The starting design is a 122-residue nanobody against a glutaredoxin-like protein from Malassezia, and it sits across two helical stretches of the target, using its framework as well as its CDRs. All structures and binding effects here come from computer modelling, not from measurement.

Target: MARALSSCAQKPHLTLFTGTHCSLCDDMKEVLDTVRLTTPFTLALYNIRDDSAPNVKHWRRKYQYDIPVLHVRWGAARSEDDYGTELVRHRAEAGALAEALLRSRPSESQPSRV

Starting nanobody: QVQLQESGGGLVQPGGSLRLSCAASGFTSSNPIMSWVRQAPGEGREWVSSIIIRSGLTYYDDSVKGRFTIARDNVKNTLYLLMDSLKSDDTAVYYCTTMRTSRSSYKSELVWGQGTQVTVSS

Modelled complex:
């Protein structure tokens, strides 16, 4: 009960930039399904082919030759299009991705600091 | 093939301590991370803690930070979870886990132990 409520603030939000007919994107989704079992996150898909997506002209120009690209955001979104920072692109192995995700967690104040 | 076996669970009063162990065999240098995950009755699996094998860096869920310590003994190839100040909310089956990538399919596989029961009751 308390864990579920507190995990929202600690749970990173991932955005996977995708398109249509993208086998590498499908592979990345499978990797994310595996990582999710031991390293919690929320996930949204951003389809760069969806003309109604927020700021899509920017992201299509940026990533149209590089999908899939995975971003991570820790904490609340600062704006509608706050997709955090790039974590990986193209391919990832689940162990390496889980490590990268944990390393991206913002440093806390050290417990010994006053 | 990687095999994991947990031990050290038991019944303890609130405020008590336990040390869980996870004996690992078949490890290679390519395993980057080991984790503890727990599951309470009727609930989903919840991440507890992880250690990055190469660097020794450790990470904790906020609900256990300051109370639990993850550690690894490379000589014995054993992962530990030292649990202090246990609360009833910590009651769960605790699993040790790691990930590996299948060479033939490039698909990632999760390796789990069988779990060890921790019960905290007054």
């Amino acid at each position: 009960m308390a864990r579920a409520l507190s995990s929202c603030a600690q749970k990173p939000h991932l955005t996977l930039f995708t398109g249509t007919h993208c086998s590498l994107c499908d592979d990345m989704k499978e990797v994310l399904d595996t990582v999710r079992l031991t390293t919690p996150f929320t996930l949204a898909l951003y389809n760069i082919r969806d003309d109604s997506a927020p700021n899509v002209k920017h992201w299509r120009r940026k990533y149209q030759y590089d999908i899939p690209v995975l971003h991570v955001r820790w904490g609340a979104a600062r704006s509608e299009d706050d997709y955090g920072t790039e974590l990986v692109r193209h391919r990832a192995e689940a162990g390496a991705l889980a490590e990268a995700l944990l390393r991206s967690r913002p440093s806390e104040s050290q417990p010994s600091r006053v | 093939q990687v095999q994991l076996q947990e031990s050290g669970g038991g019944l303890v009063q609130p405020g008590g301590s336990l040390r869980l162990s996870c004996a690992a065999s078949g490890f290679t240098s390519s395993n980057p991370i080991m984790s503890w995950v727990r599951q309470a009755p009727g609930e989903g699996r919840e991440w507890v803690s992880s250690i990055i094998i190469r660097s020794g860096l450790t990470y904790y869920d906020d609900s256990v930070k300051g109370r639990f310590t993850i550690a690894r003994d490379n000589v014995k190839n054993t992962l530990y979870l030292l649990m202090d100040s246990l609360k009833s909310d910590d009651t769960a089956v605790y699993y040790c886990t790691t990930m590996r990538t299948s060479r033939s399919s490039y698909k990632s596989e999760l390796v789990w132990g069988q779990g060890t029961q921790v019960t905290v009751s007054s």

Numbering runs sequentially along each chain, not by an antibody scheme. The nanobody's Trp47, Met99, Leu110 and Trp112 gather around target Thr38, while its Ile33, Ile52 and Tyr59 cover the target helix carrying Glu99, Leu102 and Arg103. Salt bridges include binder Asp62 to target Arg105 and binder Lys107 to target Glu30.

In the presence of Y59S and K107L, predicted binding appears greatly diminished. Tyr59 in CDR2 rests on target Leu102, and Lys107 in CDR3 pairs with target Glu30. Serine gives up the ring and leucine the charge, and the model can no longer place the nanobody reliably. Either loss could be responsible.

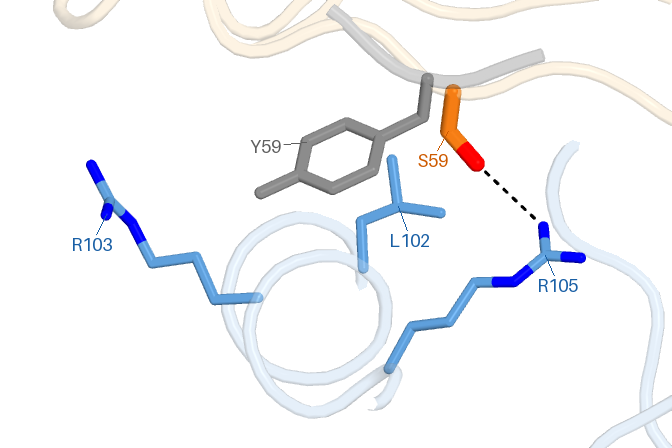
Y59S near target Leu102, Arg103 and Arg105, with the old side chain gray, the new one orange and target residues blue. Only one of the repeated predictions is pictured each time, with dashes for its possible hydrogen bonds; a bond that most other predictions lack is treated as absent in the text.

The effect of I33N with L110R is a large drop in predicted engagement relative to the start. Ile33 in CDR1 lies against target Ala98 and Leu102, and Leu110 in CDR3 against target Leu37 and Thr38. No dependable pose emerges, plausibly because polar groups now face two largely nonpolar patches.

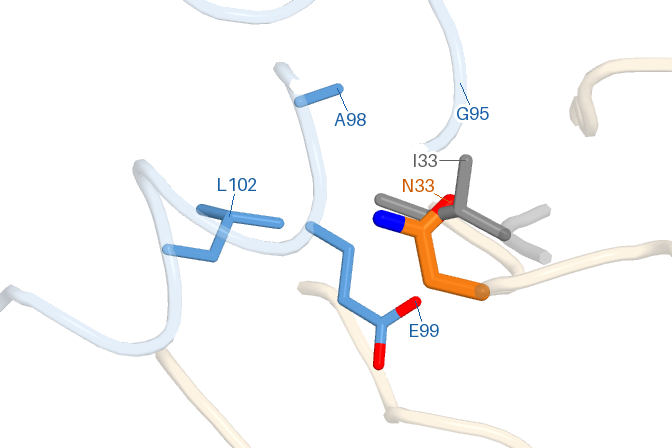
I33N beside target Gly95, Ala98, Glu99 and Leu102.

Under L110P, predicted binding is better, making this the best design so far. Proline keeps leucine's contacts with target Leu37 and Thr38, and binder Ile33 picks up target Glu99. Binder Trp47 loses target Thr38, Met99 loses target Ala98, and Thr101 loses its hydrogen bond to target Glu93. The contacts don't explain the gain, though proline may steady the end of CDR3 while still offering a compact nonpolar surface.

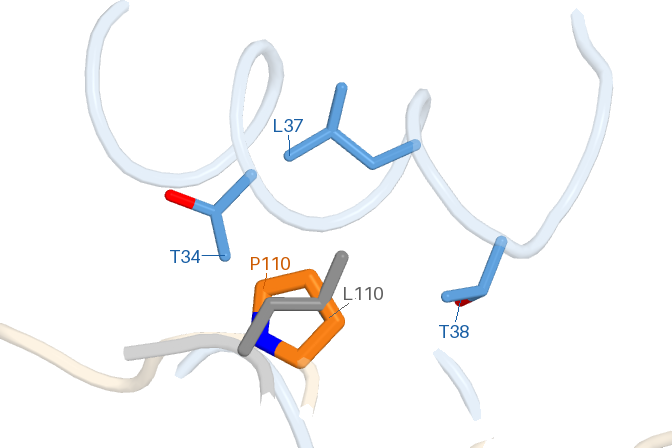
L110P beside target Thr34, Leu37 and Thr38.

With P110G on that background, modelled binding appears much weaker. Glycine only grazes target Thr34 and Leu37, binder Trp112 comes off target Thr38, and Ile33 comes off target Glu99. Removing the ring probably costs both packing and backbone rigidity.

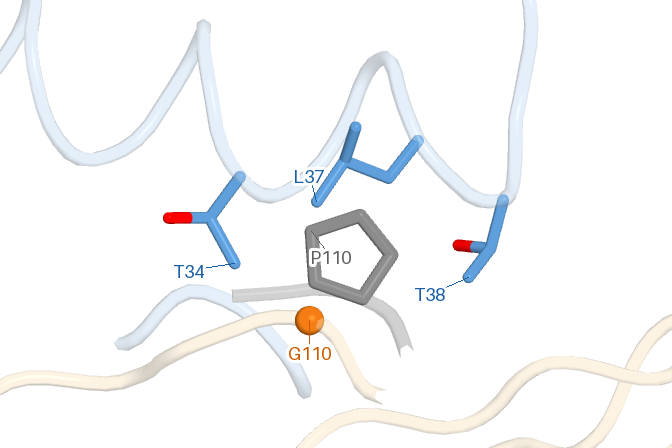
P110G beside target Thr34, Leu37 and Thr38.

Combining I52K and Y59R sharply reduces predicted engagement relative to the best design so far. Both original CDR2 residues touch target Leu102, Ile52 also meets target Glu99, and the variant has no trustworthy pose. Two long cations may cover the leucine poorly and be repelled by target Arg103 and Arg105.

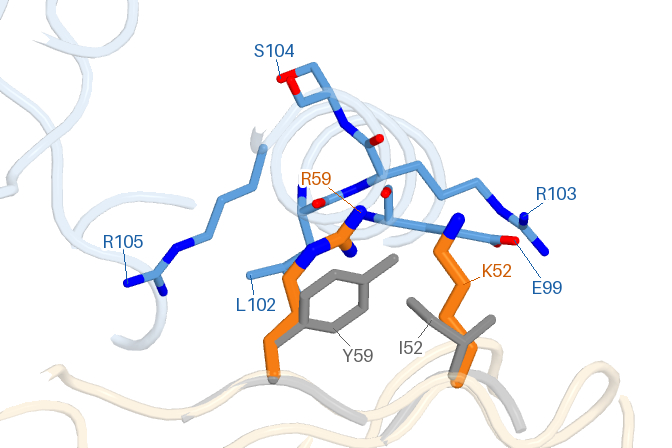
I52K and Y59R laid onto the earlier design's pose, near target Glu99, Leu102, Arg103 and Arg105.

Under I52R alone, computed binding is far worse. You might expect a salt bridge with target Glu99, but arginine loses that contact and keeps only target Leu102. The nanobody shifts, separating its Ile33 from target Glu99 and its Pro110 from target Thr38, which suggests the long side chain doesn't fit.

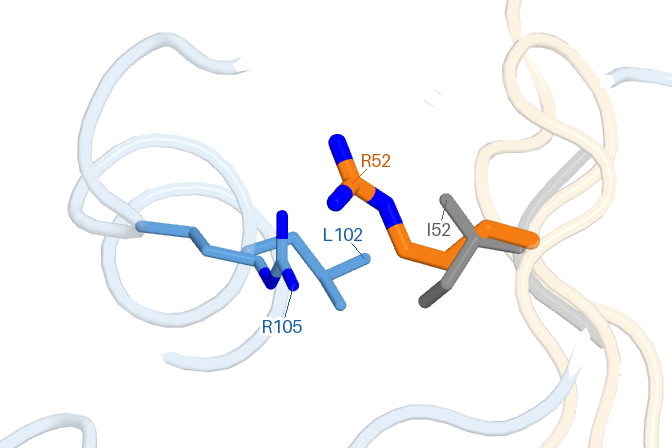
I52R near target Leu102 and Arg105, with the old binder laid onto the new pose.

In the presence of I52N, predicted binding appears diminished. Asparagine hydrogen-bonds to target Glu99 but gives up isoleucine's packing there and on target Leu102, while binder Pro110 loses target Thr38. The new bond probably doesn't repay the cost of taking an amide out of water.

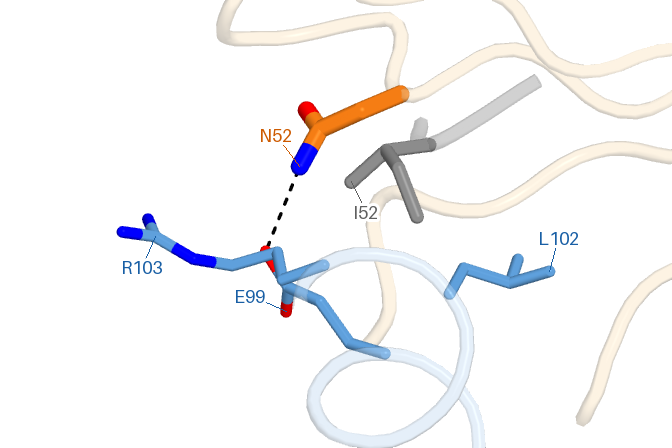
I52N beside target Glu99, Leu102 and Arg103.

The effect of P110F on modelled engagement is a large reduction. Phenylalanine reaches target Thr34 as well as Leu37 and Thr38, and binder Trp47 replaces Met99 against that last residue. Wider contact isn't automatically better: the ring may be too bulky, or the loop may miss proline's constraint.

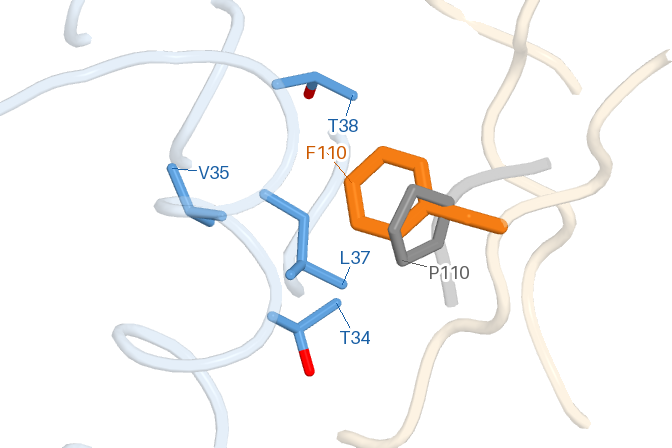
P110F beside target Thr34, Val35, Leu37 and Thr38.

Under I52Y, predicted binding is far worse. Isoleucine fits against target Glu99 and Leu102, whereas tyrosine leaves the model without a convincing arrangement. Crowding is a reasonable guess, though there are no new contacts to check it against.

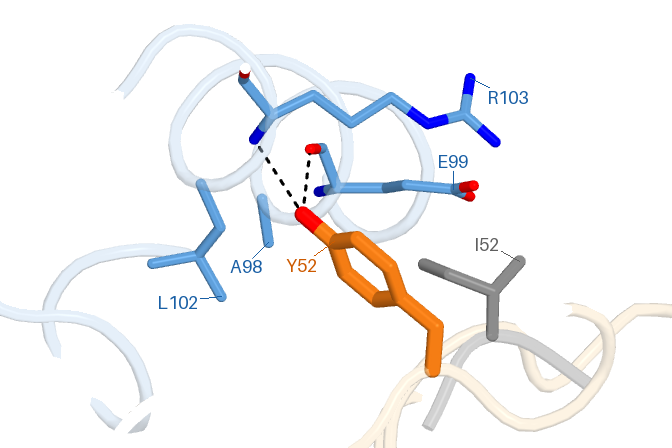
I52Y near target Ala98, Glu99, Leu102 and Arg103.

With I52F, computed binding also appears greatly diminished, again without a reliable pose. Phenylalanine lacks tyrosine's hydroxyl, so the likely trouble is fitting an aromatic ring between CDR2 and the target helix.

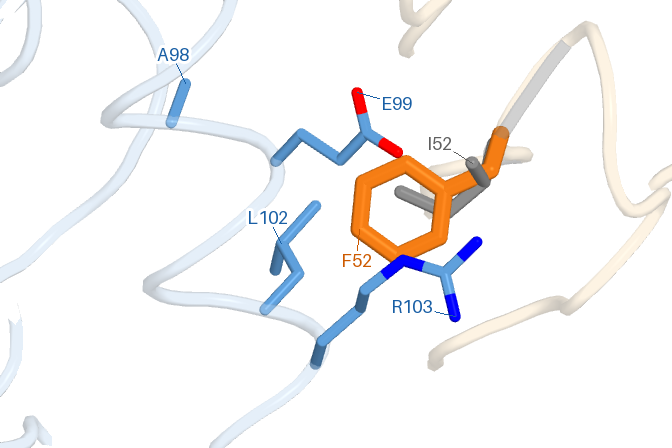
I52F laid onto the earlier design's pose, near target Ala98, Glu99, Leu102 and Arg103.

P110H reduces predicted engagement relative to the best design so far. Histidine retains target Leu37 and Thr38 and adds packing and a backbone hydrogen bond at target Thr34. Binder Trp47 gains target Thr38, but binder Met99 loses both threonines. As with phenylalanine, a larger ring seems to make its contacts at a neighbour's expense.

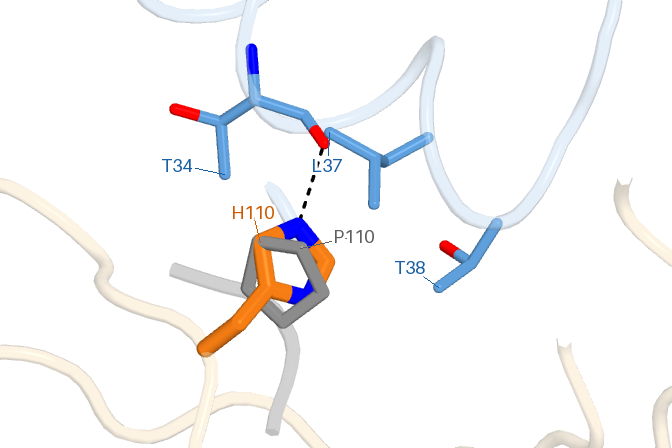
P110H beside target Thr34, Leu37 and Thr38.

Under S50Y, modelled binding is far worse. Ser50 in CDR2 only brushes target Leu102, and tyrosine does settle against it. However, the pose moves, binder Tyr59 loses that same leucine, and binder Tyr60 loses its backbone hydrogen bond to target Arg105. The new ring apparently competes for occupied space.

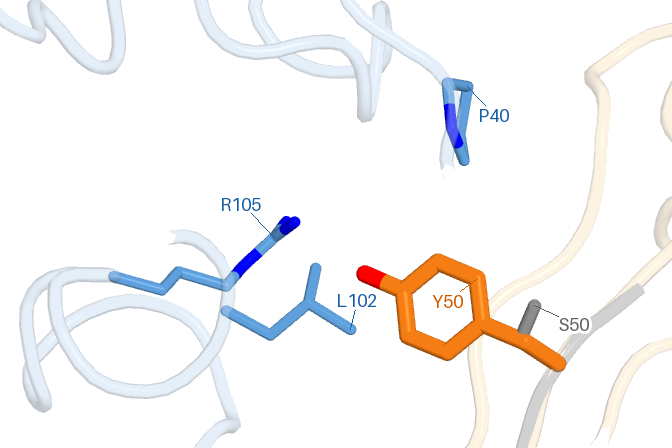
S50Y near target Pro40, Leu102 and Arg105, with the old binder laid onto the new pose.

In the presence of I52N and T97S, predicted binding appears weaker. Asn52 both touches and hydrogen-bonds to target Glu99, while serine at the base of CDR3 nearly loses threonine's contact with target Thr38. The pose shifts, bringing binder Tyr59 onto target Glu99 and Arg103 but taking Pro110 off target Thr38 and Asp62 off target Gln10. I52N is unfavorable alone, so the part played by T97S is unclear.

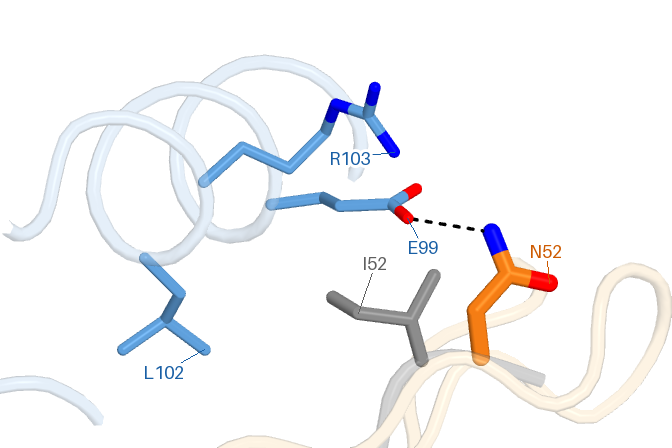
I52N in the double variant, beside target Glu99, Leu102 and Arg103.

The effect of P32Y with I33Y, both in CDR1, is reduced predicted engagement. Pro32 touches target Gly95, but Tyr32 finds no lasting partner. Tyr33 trades target Glu99 and Leu102 for Ala98 and a hydrogen bond to Thr38. Binder Trp47, Ser50 and Tyr59 gain contacts, while Asp62 loses target Gln10. This variant alone can't separate the two mutations.

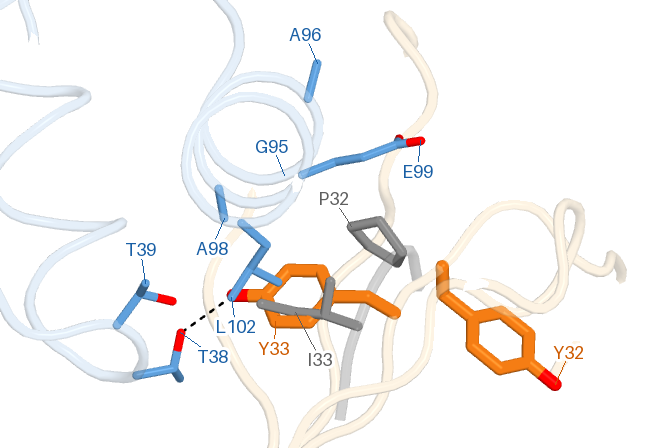
P32Y and I33Y near target Thr38, Gly95, Ala98, Glu99 and Leu102.

Under P32Y with L57D, predicted binding is better, and both mutations join L110P in the best design so far. Tyr32 again makes no persistent contact. In CDR2, Leu57 hardly reaches target Arg103, whereas aspartate forms a salt bridge with it. Binder Ser50 gains target Leu102 and Thr101 gains target Gly95, while Met99 leaves target Thr34 and Thr38. The charge pair is an appealing explanation, but neither mutation is tested alone.

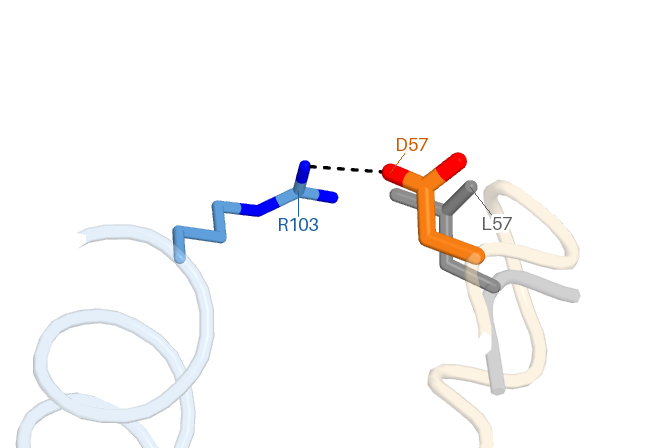
L57D beside target Arg103.

With I52A added, computed binding appears enhanced, and the mutation is carried forward. In this background Ile52 touches target Glu99 and Arg103, and alanine keeps only the glutamate. Binder Trp47 regains target Thr38 and Thr101 reaches target Ala96, although Ile33 loses target Ala98, and both Ile33 and Ser50 lose target Leu102. A small nonpolar residue may let the surfaces settle together, which would fit the poorer predictions for bulky and polar replacements.

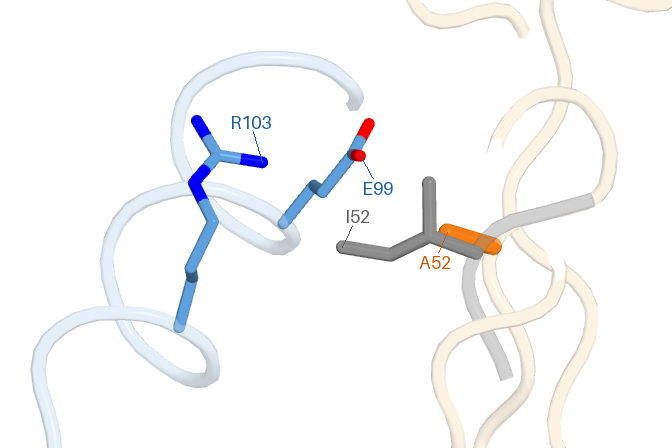
I52A beside target Glu99 and Arg103.

R103Y, in the nanobody's own CDR3, leaves predicted engagement comparable to the best design so far, which stays unchanged. Binder Arg103 lies against target Glu93 without a salt bridge, and tyrosine makes only glancing contact, so this interaction probably contributes little.

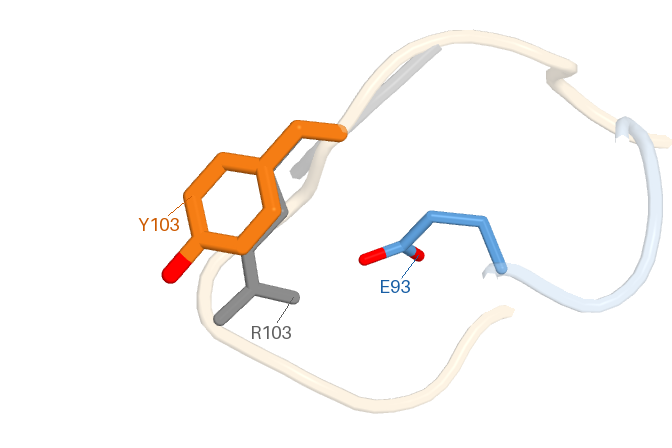
Binder mutation R103Y beside target Glu93.

Under R103K, modelled binding is essentially unaffected, and the mutation isn't kept. Lysine preserves both the positive charge and the packing against target Glu93, consistent with a tolerant position.

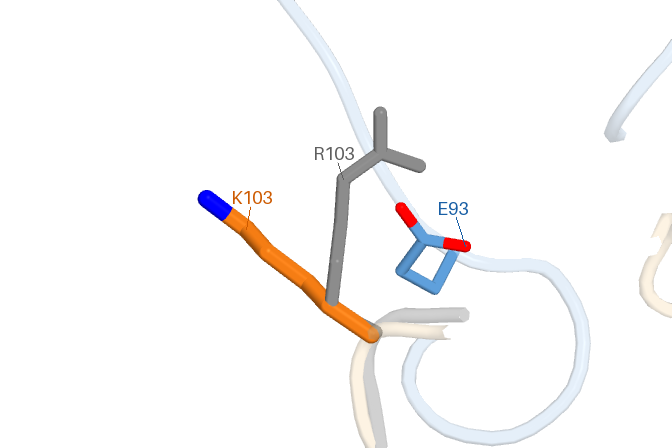
Binder mutation R103K beside target Glu93.

The best design overall carries P32Y, I52A, L57D and L110P, and it is predicted to bind far better than the start, with a confidently modelled interface.

Final nanobody: QVQLQESGGGLVQPGGSLRLSCAASGFTSSNYIMSWVRQAPGEGREWVSSIAIRSGDTYYDDSVKGRFTIARDNVKNTLYLLMDSLKSDDTAVYYCTTMRTSRSSYKSEPVWGQGTQVTVSS

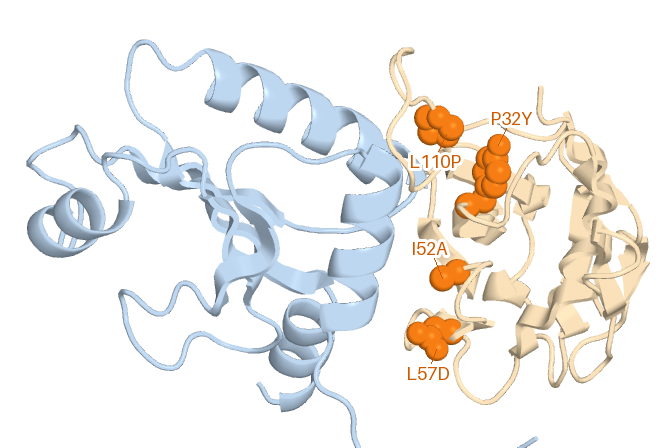
The final complex, with the target pale blue, the binder pale orange and the side chains that differ from the start as orange spheres.

For this target, the predictions favor close, mostly nonpolar coverage of two patches. Target Leu37 and Thr38 are covered by binder Trp47, Thr97, Trp112 and position 110, where compact, rigid proline does best. Along the other target helix, the favored binder has a small alanine at 52 and keeps Ile33 against target Glu99, with aromatic Tyr59 and Trp47 on target Leu102. Around these patches it offers complementary charges: Asp57 for target Arg103, Asp62 for target Arg105 and Lys107 for target Glu30. The evidence is firmest at binder positions 52 and 110, since the other preferences rest on contacts or paired mutations, and binder position 103 tolerates both replacements tried.

The predictions argue against aromatic, long charged or amide side chains at binder position 52, tyrosine at 50, and glycine or large rings at 110. They also suggest caution with any new hydrogen bond or contact that displaces packing the nanobody already has.